# Swapping side chains on a minibinder for a fused MFS/spermidine synthase

The target is the fused MFS/spermidine synthase from Terriglobia.

Target sequence: MSQIIELFDENEVSIDSPGEPSPFIHEYSGAVCLHFNQDEVQSAMYKHAPDELVLSYTRTMMNFLVFNKHPRHVGMIGLGGGSMPKYCYRRLPDTTISVAEINPEVIALRDRFLVPKDDQRFMVYCEDGADFVHRQPGRFDVLLVDGFDHKGQPPQLCSQQFYSDCYRALTSPGLLIVNVCDGRDLISRIRRSFRNQVNVADAHDDTANIIVFASKGGIPAAPRSSPRTARIAQRLPVQRWA

Starting binder: DEELRRQIIEVIQRFEEELERIRRSGDDEKERKARFLKFRIRLLIEYALARGIDEEIIERLRDLLKRV

Modelled complex:
């Protein structure tokens, strides 16, 4: 049987927990998936390619690499199944990665998703993302915000204060990247904290999610269409710059 | 890749057959099976998009998702 047919067949392997509000794993023949509810997948990992960015929005968020190819310190709010932390750990060998996850039950599932063990440059903290950012002024070259629970984006990750703290936590010219699912007000708060130095991109999935890129050091010019940029776009979804 | 496109079409056909089996199901797992099928359709869309599969195939998957 071809790998793609097996990857998407109907055979379930296991359902590990009783469901909402507790996170649970639904394992299929080709993938391991993290859920907070029965209707939505929070994170997915292909068993045959555990470091691949499965969900389109994660590939869009990684577009920060167009602007900073060698960040010294990347902060991440939300662990989920760890796809973005793993990607950065593998692709950016000289980068320090700090992840804040508020839910210890999500952290307890890290081995199911082959998230690296903590070491000198990779750390997972059991901490509220707002507190994590507040205590670390001038720390991060890149800050990724992907914090969701069973009800969506938690209020403390939507406040004006949080995005002011994100601005303060970034080095100059640091970048903030936020996965936004329902947020005209949220985008406005980000613009206020980042002096309107904000670009937006589609998540390129079946959701209406928007990925917000905010810069502390000025908005980089959008990538021009070029033979090199076109080849890169095959691996990263093409984004519209605001 | 024409071979990958053919394999995706085969998976779409398997999804359609599964949808028919779910519709014939007379038990209380019908909704759970439909949610599981919806998820795998969405995952195949993600897989196909990542690999540059043409819009005709993507729209076929989106139409199937609406039918579940």
């Amino acid at each position: 049987m071809s790998q793609i047919i097996e990857l998407f067949d109907e055979n379930e392997v296991s359902i590990d927990s009783p469901g909402e509000p507790s996170p649970f794993i639904h394992e299929y023949s080709g993938a391991v998936c993290l859920h907070f509810n029965q209707d939505e997948v929070q994170s997915a990992m292909y068993k045959h390619a555990p470091d691949e960015l499965v969900l389109s929005y994660t590939r869009t968020m990684m577009n920060f690499l167009v602007f900073n190819k060698h960040p010294r310190h990347v902060g991440m709010i939300g662990l989920g199944g760890g796809s973005m932390p793993k990607y950065c750990y593998r692709r950016l060998p000289d980068t320090t990665i700090s992840v804040a996850e508020i839910n210890p039950e999500v952290i307890a599932l890290r081995d199911r998703f082959l998230v690296p063990k903590d070491d000198q440059r990779f750390m997972v903290y059991c901490e509220d993302g707002a507190d994590f950012v507040h205590r670390q002024p001038g720390r991060f070259d890149v800050l990724l915000v992907d914090g969701f629970d069973h009800k969506g984006q938690p209020p403390q990750l939507c406040s004006q204060q949080f995005y002011s703290d994100c601005y303060r936590a970034l080095t100059s010219p640091g970048l903030l990247i936020v996965n936004v699912c329902d947020g005209r007000d949220l985008i406005s708060r980000i613009r206020r904290s980042f002096r309107n130095q904000v670009n937006v991109a589609d998540a390129h999935d079946d959701t209406a999610n928007i990925i917000v890129f905010a810069s502390k050091g000025g908005i980089p010019a959008a990538p021009r269409s070029s033979p090199r940029t076109a080849r890169i776009a095959q691996r990263l979804p093409v984004q519209r710059w605001a | 890749d024409e071979e990958l496109r053919r394999q995706i079409i085969e998976v779409i056909q398997r999804f359609e057959e599964e949808l028919e089996r779910i519709r014939r199901s007379g038990d209380d797992e019908k909704e759970r099976k439909a949610r599981f099928l919806k998820f795998r359709i969405r995952l195949l869309i993600e897989y196909a998009l990542a690999r540059g599969i043409d819009e005709e195939i993507i729209e076929r998957l989106r139409d199937l998702l609406k039918r579940v």

Every structure here is computed, and every change in binding is a model's prediction, not a measurement.

## Step 1: E10A

What happens when the binder's Glu10, on helix 1, is trimmed to alanine?

Result: Predicted binding is about the same, and the starting design remains the parent, the base for the next swap. Glu10 rests against the target's Ile5, while alanine makes no lasting contact. That touch between an acidic side chain and a hydrophobic one appears to contribute little.

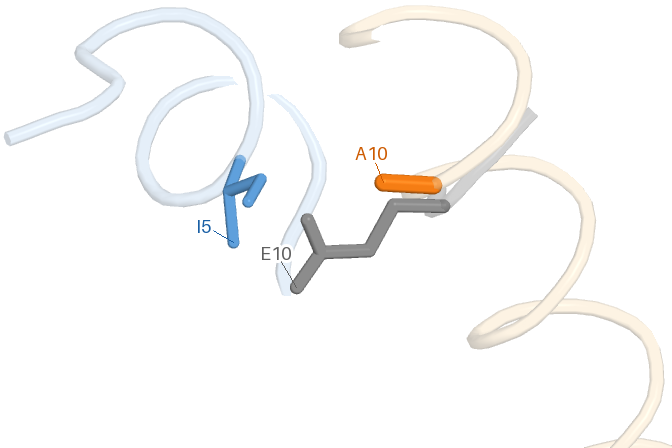
E10A beside target Ile5, with the old side chain in gray, the new one in orange and target residues in blue. Only one of the repeated predictions is pictured each time, with dashes for its possible hydrogen bonds; the text goes by what most predictions agree on, which may be fewer bonds.

## Step 2: F39Y and Y47N

How does the binder fare with two swaps on helix 2, Phe39 to tyrosine and Tyr47 to asparagine?

Result: A large predicted loss, so both are dropped. In the parent, Phe39 lies against the target's Tyr28, Cys33 and Val41, and Tyr47 against its Ile4, Leu7, Phe8 and Tyr46. The variant cannot be placed reliably on the target. Small, polar asparagine is probably a poor substitute for a ring among hydrophobic neighbors, but either swap could be responsible.

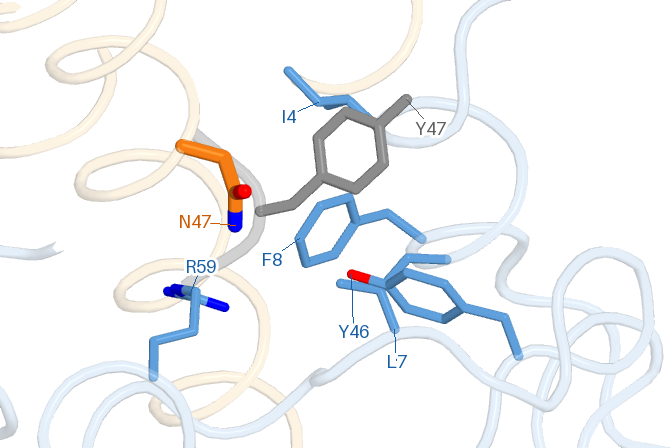
Y47N with target Ile4, Leu7, Phe8, Tyr46 and Arg59.

## Step 3: F39L and L43A

What if the binder's Phe39 becomes leucine and Leu43, a helical turn away, becomes alanine?

Result: The predicted loss is large, and the parent stays. Phe39 gives up the ring that met the target's Tyr28, Cys33 and Val41, while Leu43 loses most of the side chain that met its Phe8. No dependable binding arrangement emerges. Together the swaps may remove too much hydrophobic surface.

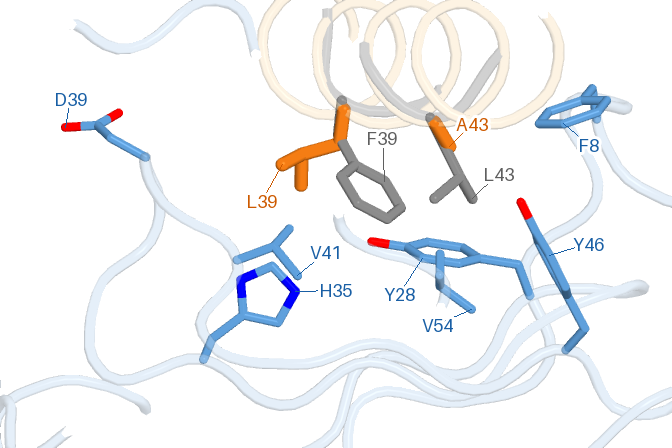
F39L and L43A laid onto the parent's pose, near target Phe8, Tyr28, His35 and Val41.

## Step 4: L43I

Does it matter if the binder's Leu43 becomes its isomer, isoleucine?

Result: It brings a predicted gain, and L43I joins the parent. Isoleucine keeps the contact with target Phe8 and also reaches target Tyr46 and Val54. Branching nearer the backbone seems to fit this hydrophobic patch better. Elsewhere, binder Phe36 picks up target Asn11, and binder Phe39 leaves target Tyr28.

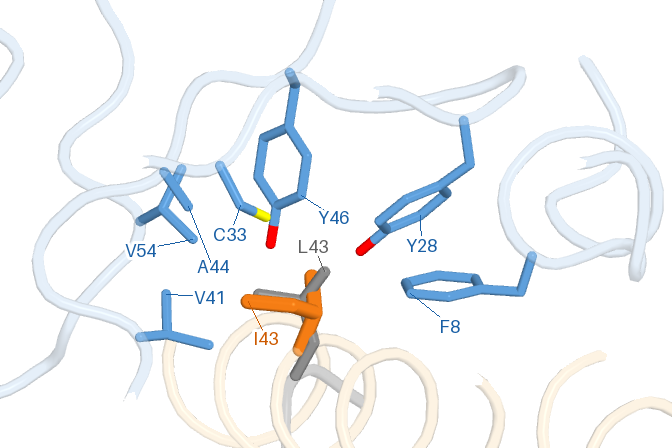
L43I among target residues including Phe8, Tyr46 and Val54.

## Step 5: F36K and R62E

What follows when the binder's Phe36, on helix 2, becomes lysine and Arg62, on helix 3, becomes glutamate?

Result: The pair causes a large predicted loss and is discarded. Phe36 had touched the target's Glu10, Asn11, Glu12, His26 and Tyr28, and Arg62 had a salt bridge to its Asp206. The variant's placement is uncertain. Glutamate could repel Asp206, though that effect cannot be separated from the new lysine's.

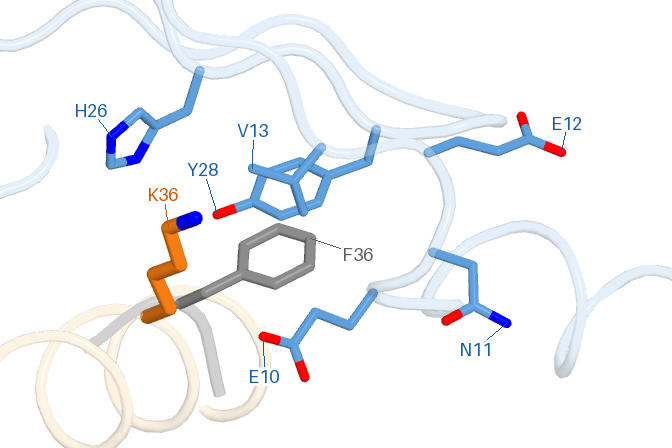
F36K with target Glu10, Asn11, Glu12, Val13, His26 and Tyr28.

## Step 6: A50S

What does a hydroxyl do at the binder's Ala50, on helix 2?

Result: Serine gives a predicted loss, so alanine stays. Both residues only graze the target's Glu52 and Arg59, so the local contacts do not explain the outcome. Farther off, binder Ile43 loses target Tyr46 and binder Phe39 gains target Gln38, which may reflect a shift in fit.

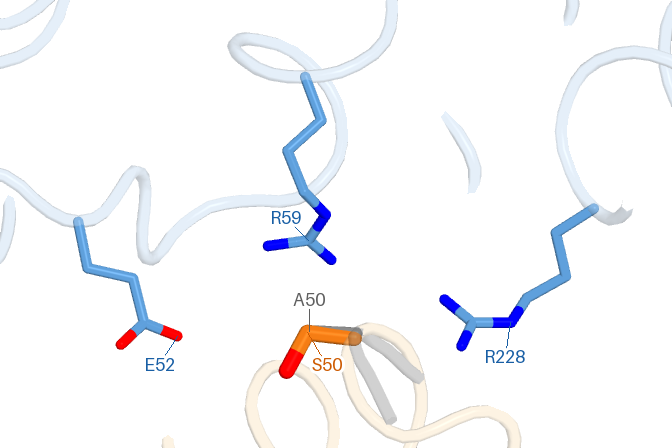
A50S near target Glu52, Arg59 and Arg228.

## Step 7: R51N

How does asparagine compare with the binder's Arg51, next along helix 2?

Result: The model predicts a loss, and the parent keeps arginine. Its salt bridge to target Glu52 disappears, probably because asparagine is short and uncharged, and no steady contact replaces it. Binder Ile43 and Glu46 also lose target Tyr46 and Val54 respectively, while binder Phe39 gains target Gln38.

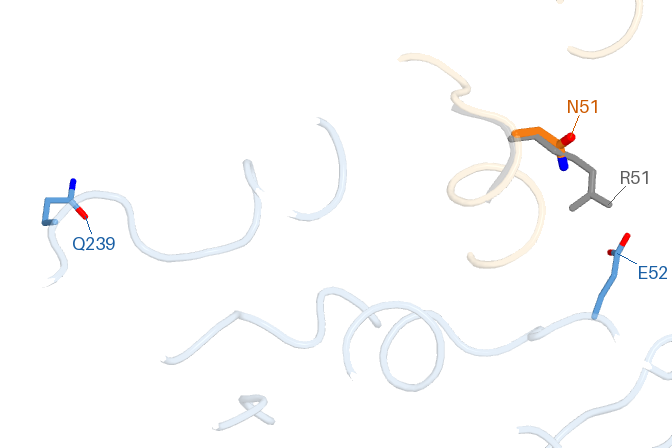
R51N with target Glu52 and Gln239.

## Step 8: E46I

What comes of swapping the binder's Glu46, on helix 2, for hydrophobic isoleucine?

Result: A large predicted loss rules the swap out. Glu46 lies along the target's Val54, Leu55 and Ser56, hydrogen-bonds to the backbone and side chain of Ser56, and forms a salt bridge with target Arg59. Isoleucine cannot make those polar bonds, and the model finds no convincing position for the variant. The bonds apparently outweigh any repulsion between Glu46 and nearby target Asp205.

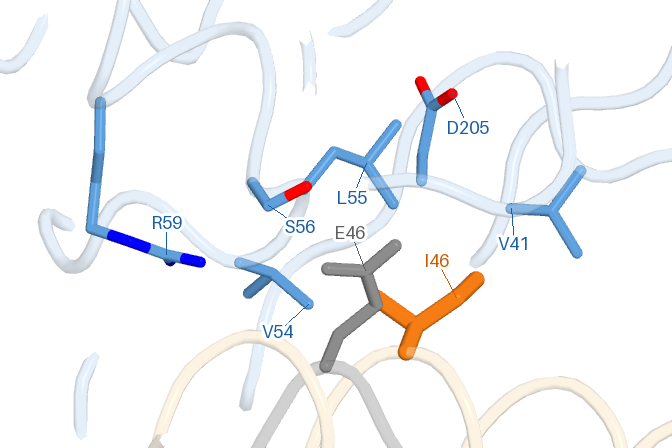
E46I with target Val41, Val54, Leu55, Ser56, Arg59 and Asp205.

## Step 9: F39W and L65K

What if the binder's Phe39 grows into tryptophan while Leu65, on helix 3, becomes lysine?

Result: This is a predicted gain, and both swaps are carried forward. In the parent, Phe39 meets the target's His35, Asp39 and Val41. The larger indole spreads across target Phe24, His26, His35, Gln38 and Val41, and hydrogen-bonds to the Gln38 backbone. Lys65 forms a salt bridge with target Asp206, which leucine hardly reached, while binder Phe36 loses target Asn11. Broader packing and charge pairing may both help, but neither swap is tested alone.

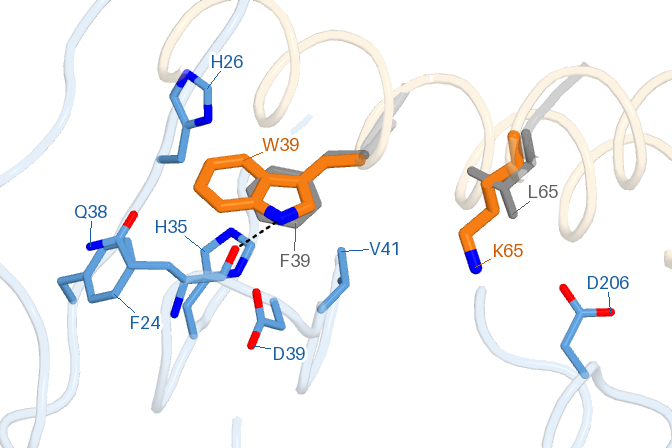
F39W and L65K with target Phe24, His26, His35, Gln38, Asp39, Val41 and Asp206.

## Step 10: E10D

Does shortening the binder's Glu10 to aspartate make a difference?

Result: The prediction is essentially level, and the parent is kept. Aspartate retains the charge but only brushes target Ile5. As with alanine, loosening this contact seems to cost little.

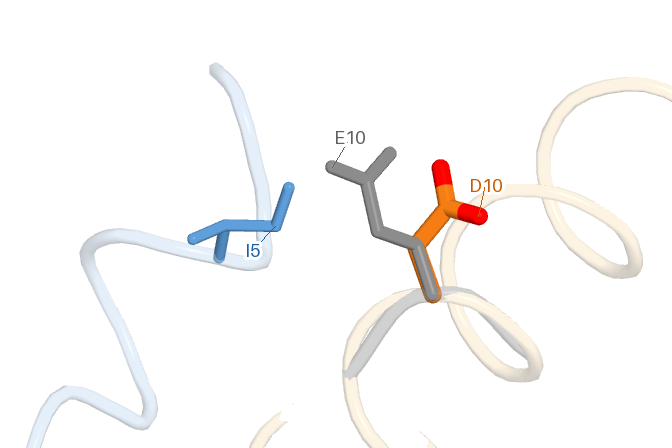
E10D beside target Ile5.

## Step 11: E18D and Y47I

How does the binder respond to aspartate in place of Glu18, on helix 1, together with isoleucine in place of Tyr47?

Result: Neither is kept, because the predicted loss is large. Asp18 lacks the contact Glu18 made with the like-charged target Glu10. Ile47 holds the target's Ile4 and Tyr46 but misses its Leu7 and Phe8.

Helix 1 loosens too: binder Gln7 leaves target Ile4, binder Val11 leaves target Phe8, and binder Arg21 loses its salt bridge to target Glu10. On helix 2, Arg40 gains contact with target Phe8. Taken with step 2, this suggests that the Tyr47 ring matters, although both steps include another swap.

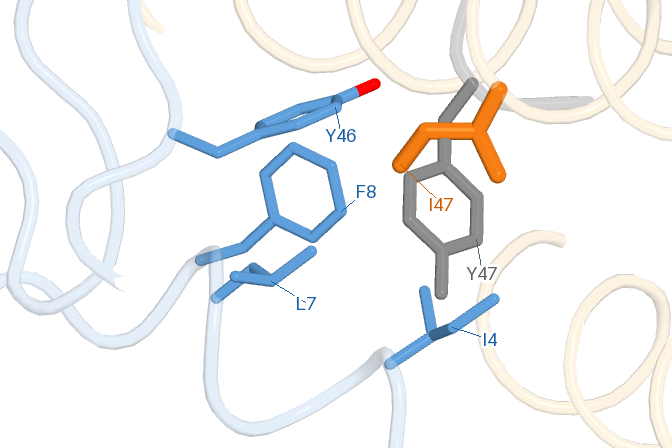
Y47I with target Ile4, Leu7, Phe8 and Tyr46.

## Step 12: A50Q

What does the longer side chain of glutamine do in place of the binder's Ala50?

Result: It produces a predicted loss, and alanine remains. Glutamine presses against the target's Glu52 and Arg59, which alanine only skims, and hydrogen-bonds to Glu52. These added contacts do not account for the outcome. Since serine also lost ground, a polar group here may cost more in shed water than it recovers.

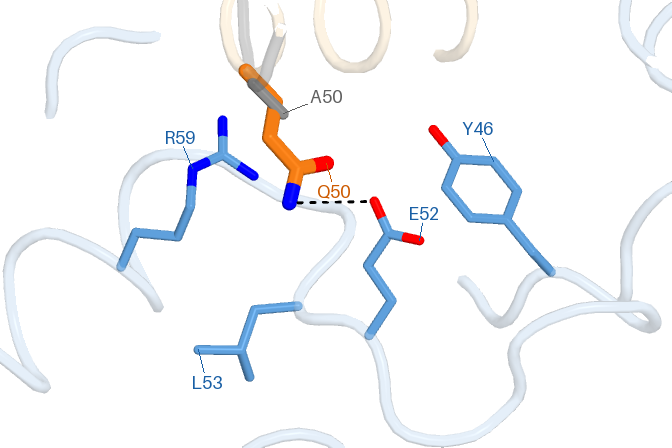
A50Q with target Tyr46, Glu52, Leu53 and Arg59.

## Step 13: L49K

What happens when the binder's Leu49, on helix 2, becomes positively charged lysine?

Result: Predicted binding holds about steady, and the swap is not adopted. Leucine lies just within reach of the target's Ser56, Arg59 and His204. Lysine hydrogen-bonds to the His204 backbone and forms a salt bridge with target Asp206, but binder Lys65 loses its own bridge to that aspartate. One lysine seems simply to replace the other.

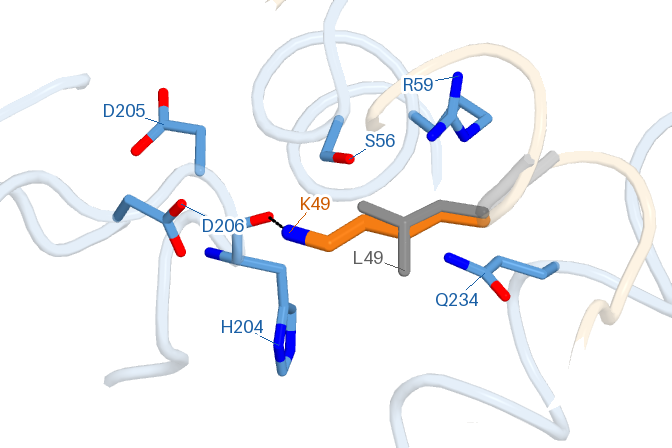
L49K near target Ser56, Arg59, His204, Asp205 and Asp206.

## Step 14: F36S

How does small, polar serine compare with the binder's Phe36?

Result: Serine yields a predicted gain and enters the parent. The ring had lain against the target's Glu10, Glu12, His26 and Tyr28, whereas serine touches His26 and hydrogen-bonds to it. The gain comes even though binder Arg32 loses its salt bridge to target Glu12 and binder Arg40 its hydrogen bond to the backbone of target Asp9. A compact hydrogen-bonding group may suit this largely polar spot better than a bulky side chain.

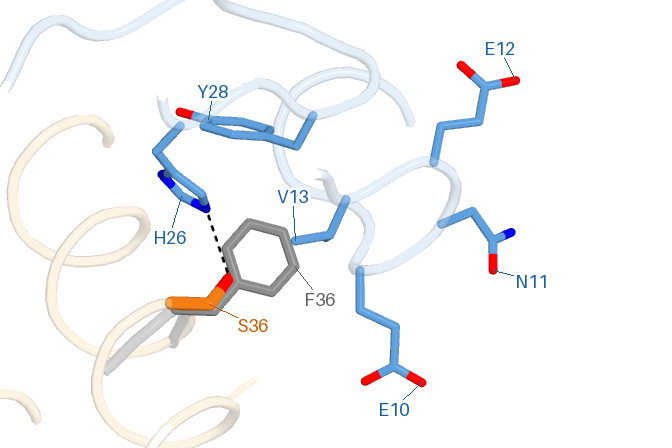
F36S with target Glu10, Asn11, Glu12, Val13, His26 and Tyr28.

## Step 15: R51D

What is the effect of reversing the charge of the binder's Arg51 with aspartate?

Result: A predicted loss leaves the parent unchanged. The salt bridge to target Glu52 goes, aspartate finds no stable partner, and binder Tyr47 loses target Leu7. Neutral asparagine also gave a loss, so the missing bridge is a likelier shared cause than repulsion.

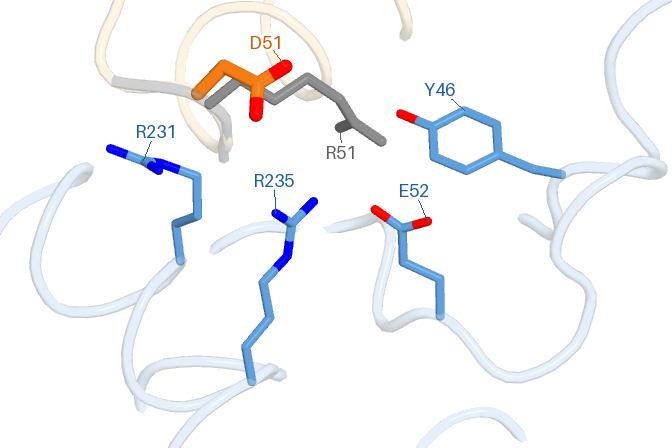
R51D with target Tyr46, Glu52, Arg231 and Arg235.

## The design with F36S, F39W, L43I and L65K

The best design overall carries these four swaps and shows a large predicted gain over the start.

Final binder: DEELRRQIIEVIQRFEEELERIRRSGDDEKERKARSLKWRIRILIEYALARGIDEEIIERLRDLKKRV

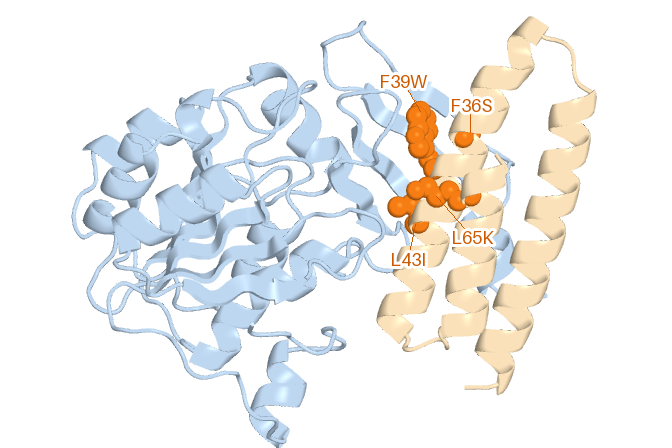
The whole final complex, with the target in pale blue, the binder in pale orange and the side chains changed by F36S, F39W, L43I and L65K as orange spheres.

## What this target wants from a binder

The predictions favor hydrophobic cover for the target's Ile4, Ile5, Leu7 and Phe8, supplied by binder Ile8, Val11, Phe15, Ile43, Leu44 and Tyr47. Isoleucine is preferred to leucine at position 43. Large aromatic side chains appear to suit binder positions 39 and 47, with Trp39 spanning target Phe24, His26, His35, Gln38 and Val41, though the evidence for both comes from paired swaps.

Around that core, they favor specific polar partners: binder Glu46 for target Ser56, binder Ser36 for target His26, and binder Arg51 for target Glu52. Positive charge near target Asp206, from binder Arg62 and Lys65, probably helps, but a further lysine at 49 adds no clear benefit. Binder position 10 tolerates both shorter residues tried.

On the binder, the predictions argue against shrinking positions 39 and 43 together, replacing Glu46 with a hydrophobic residue, removing the positive charge at 51, or exchanging Ala50 for a polar side chain, even one that adds a hydrogen bond.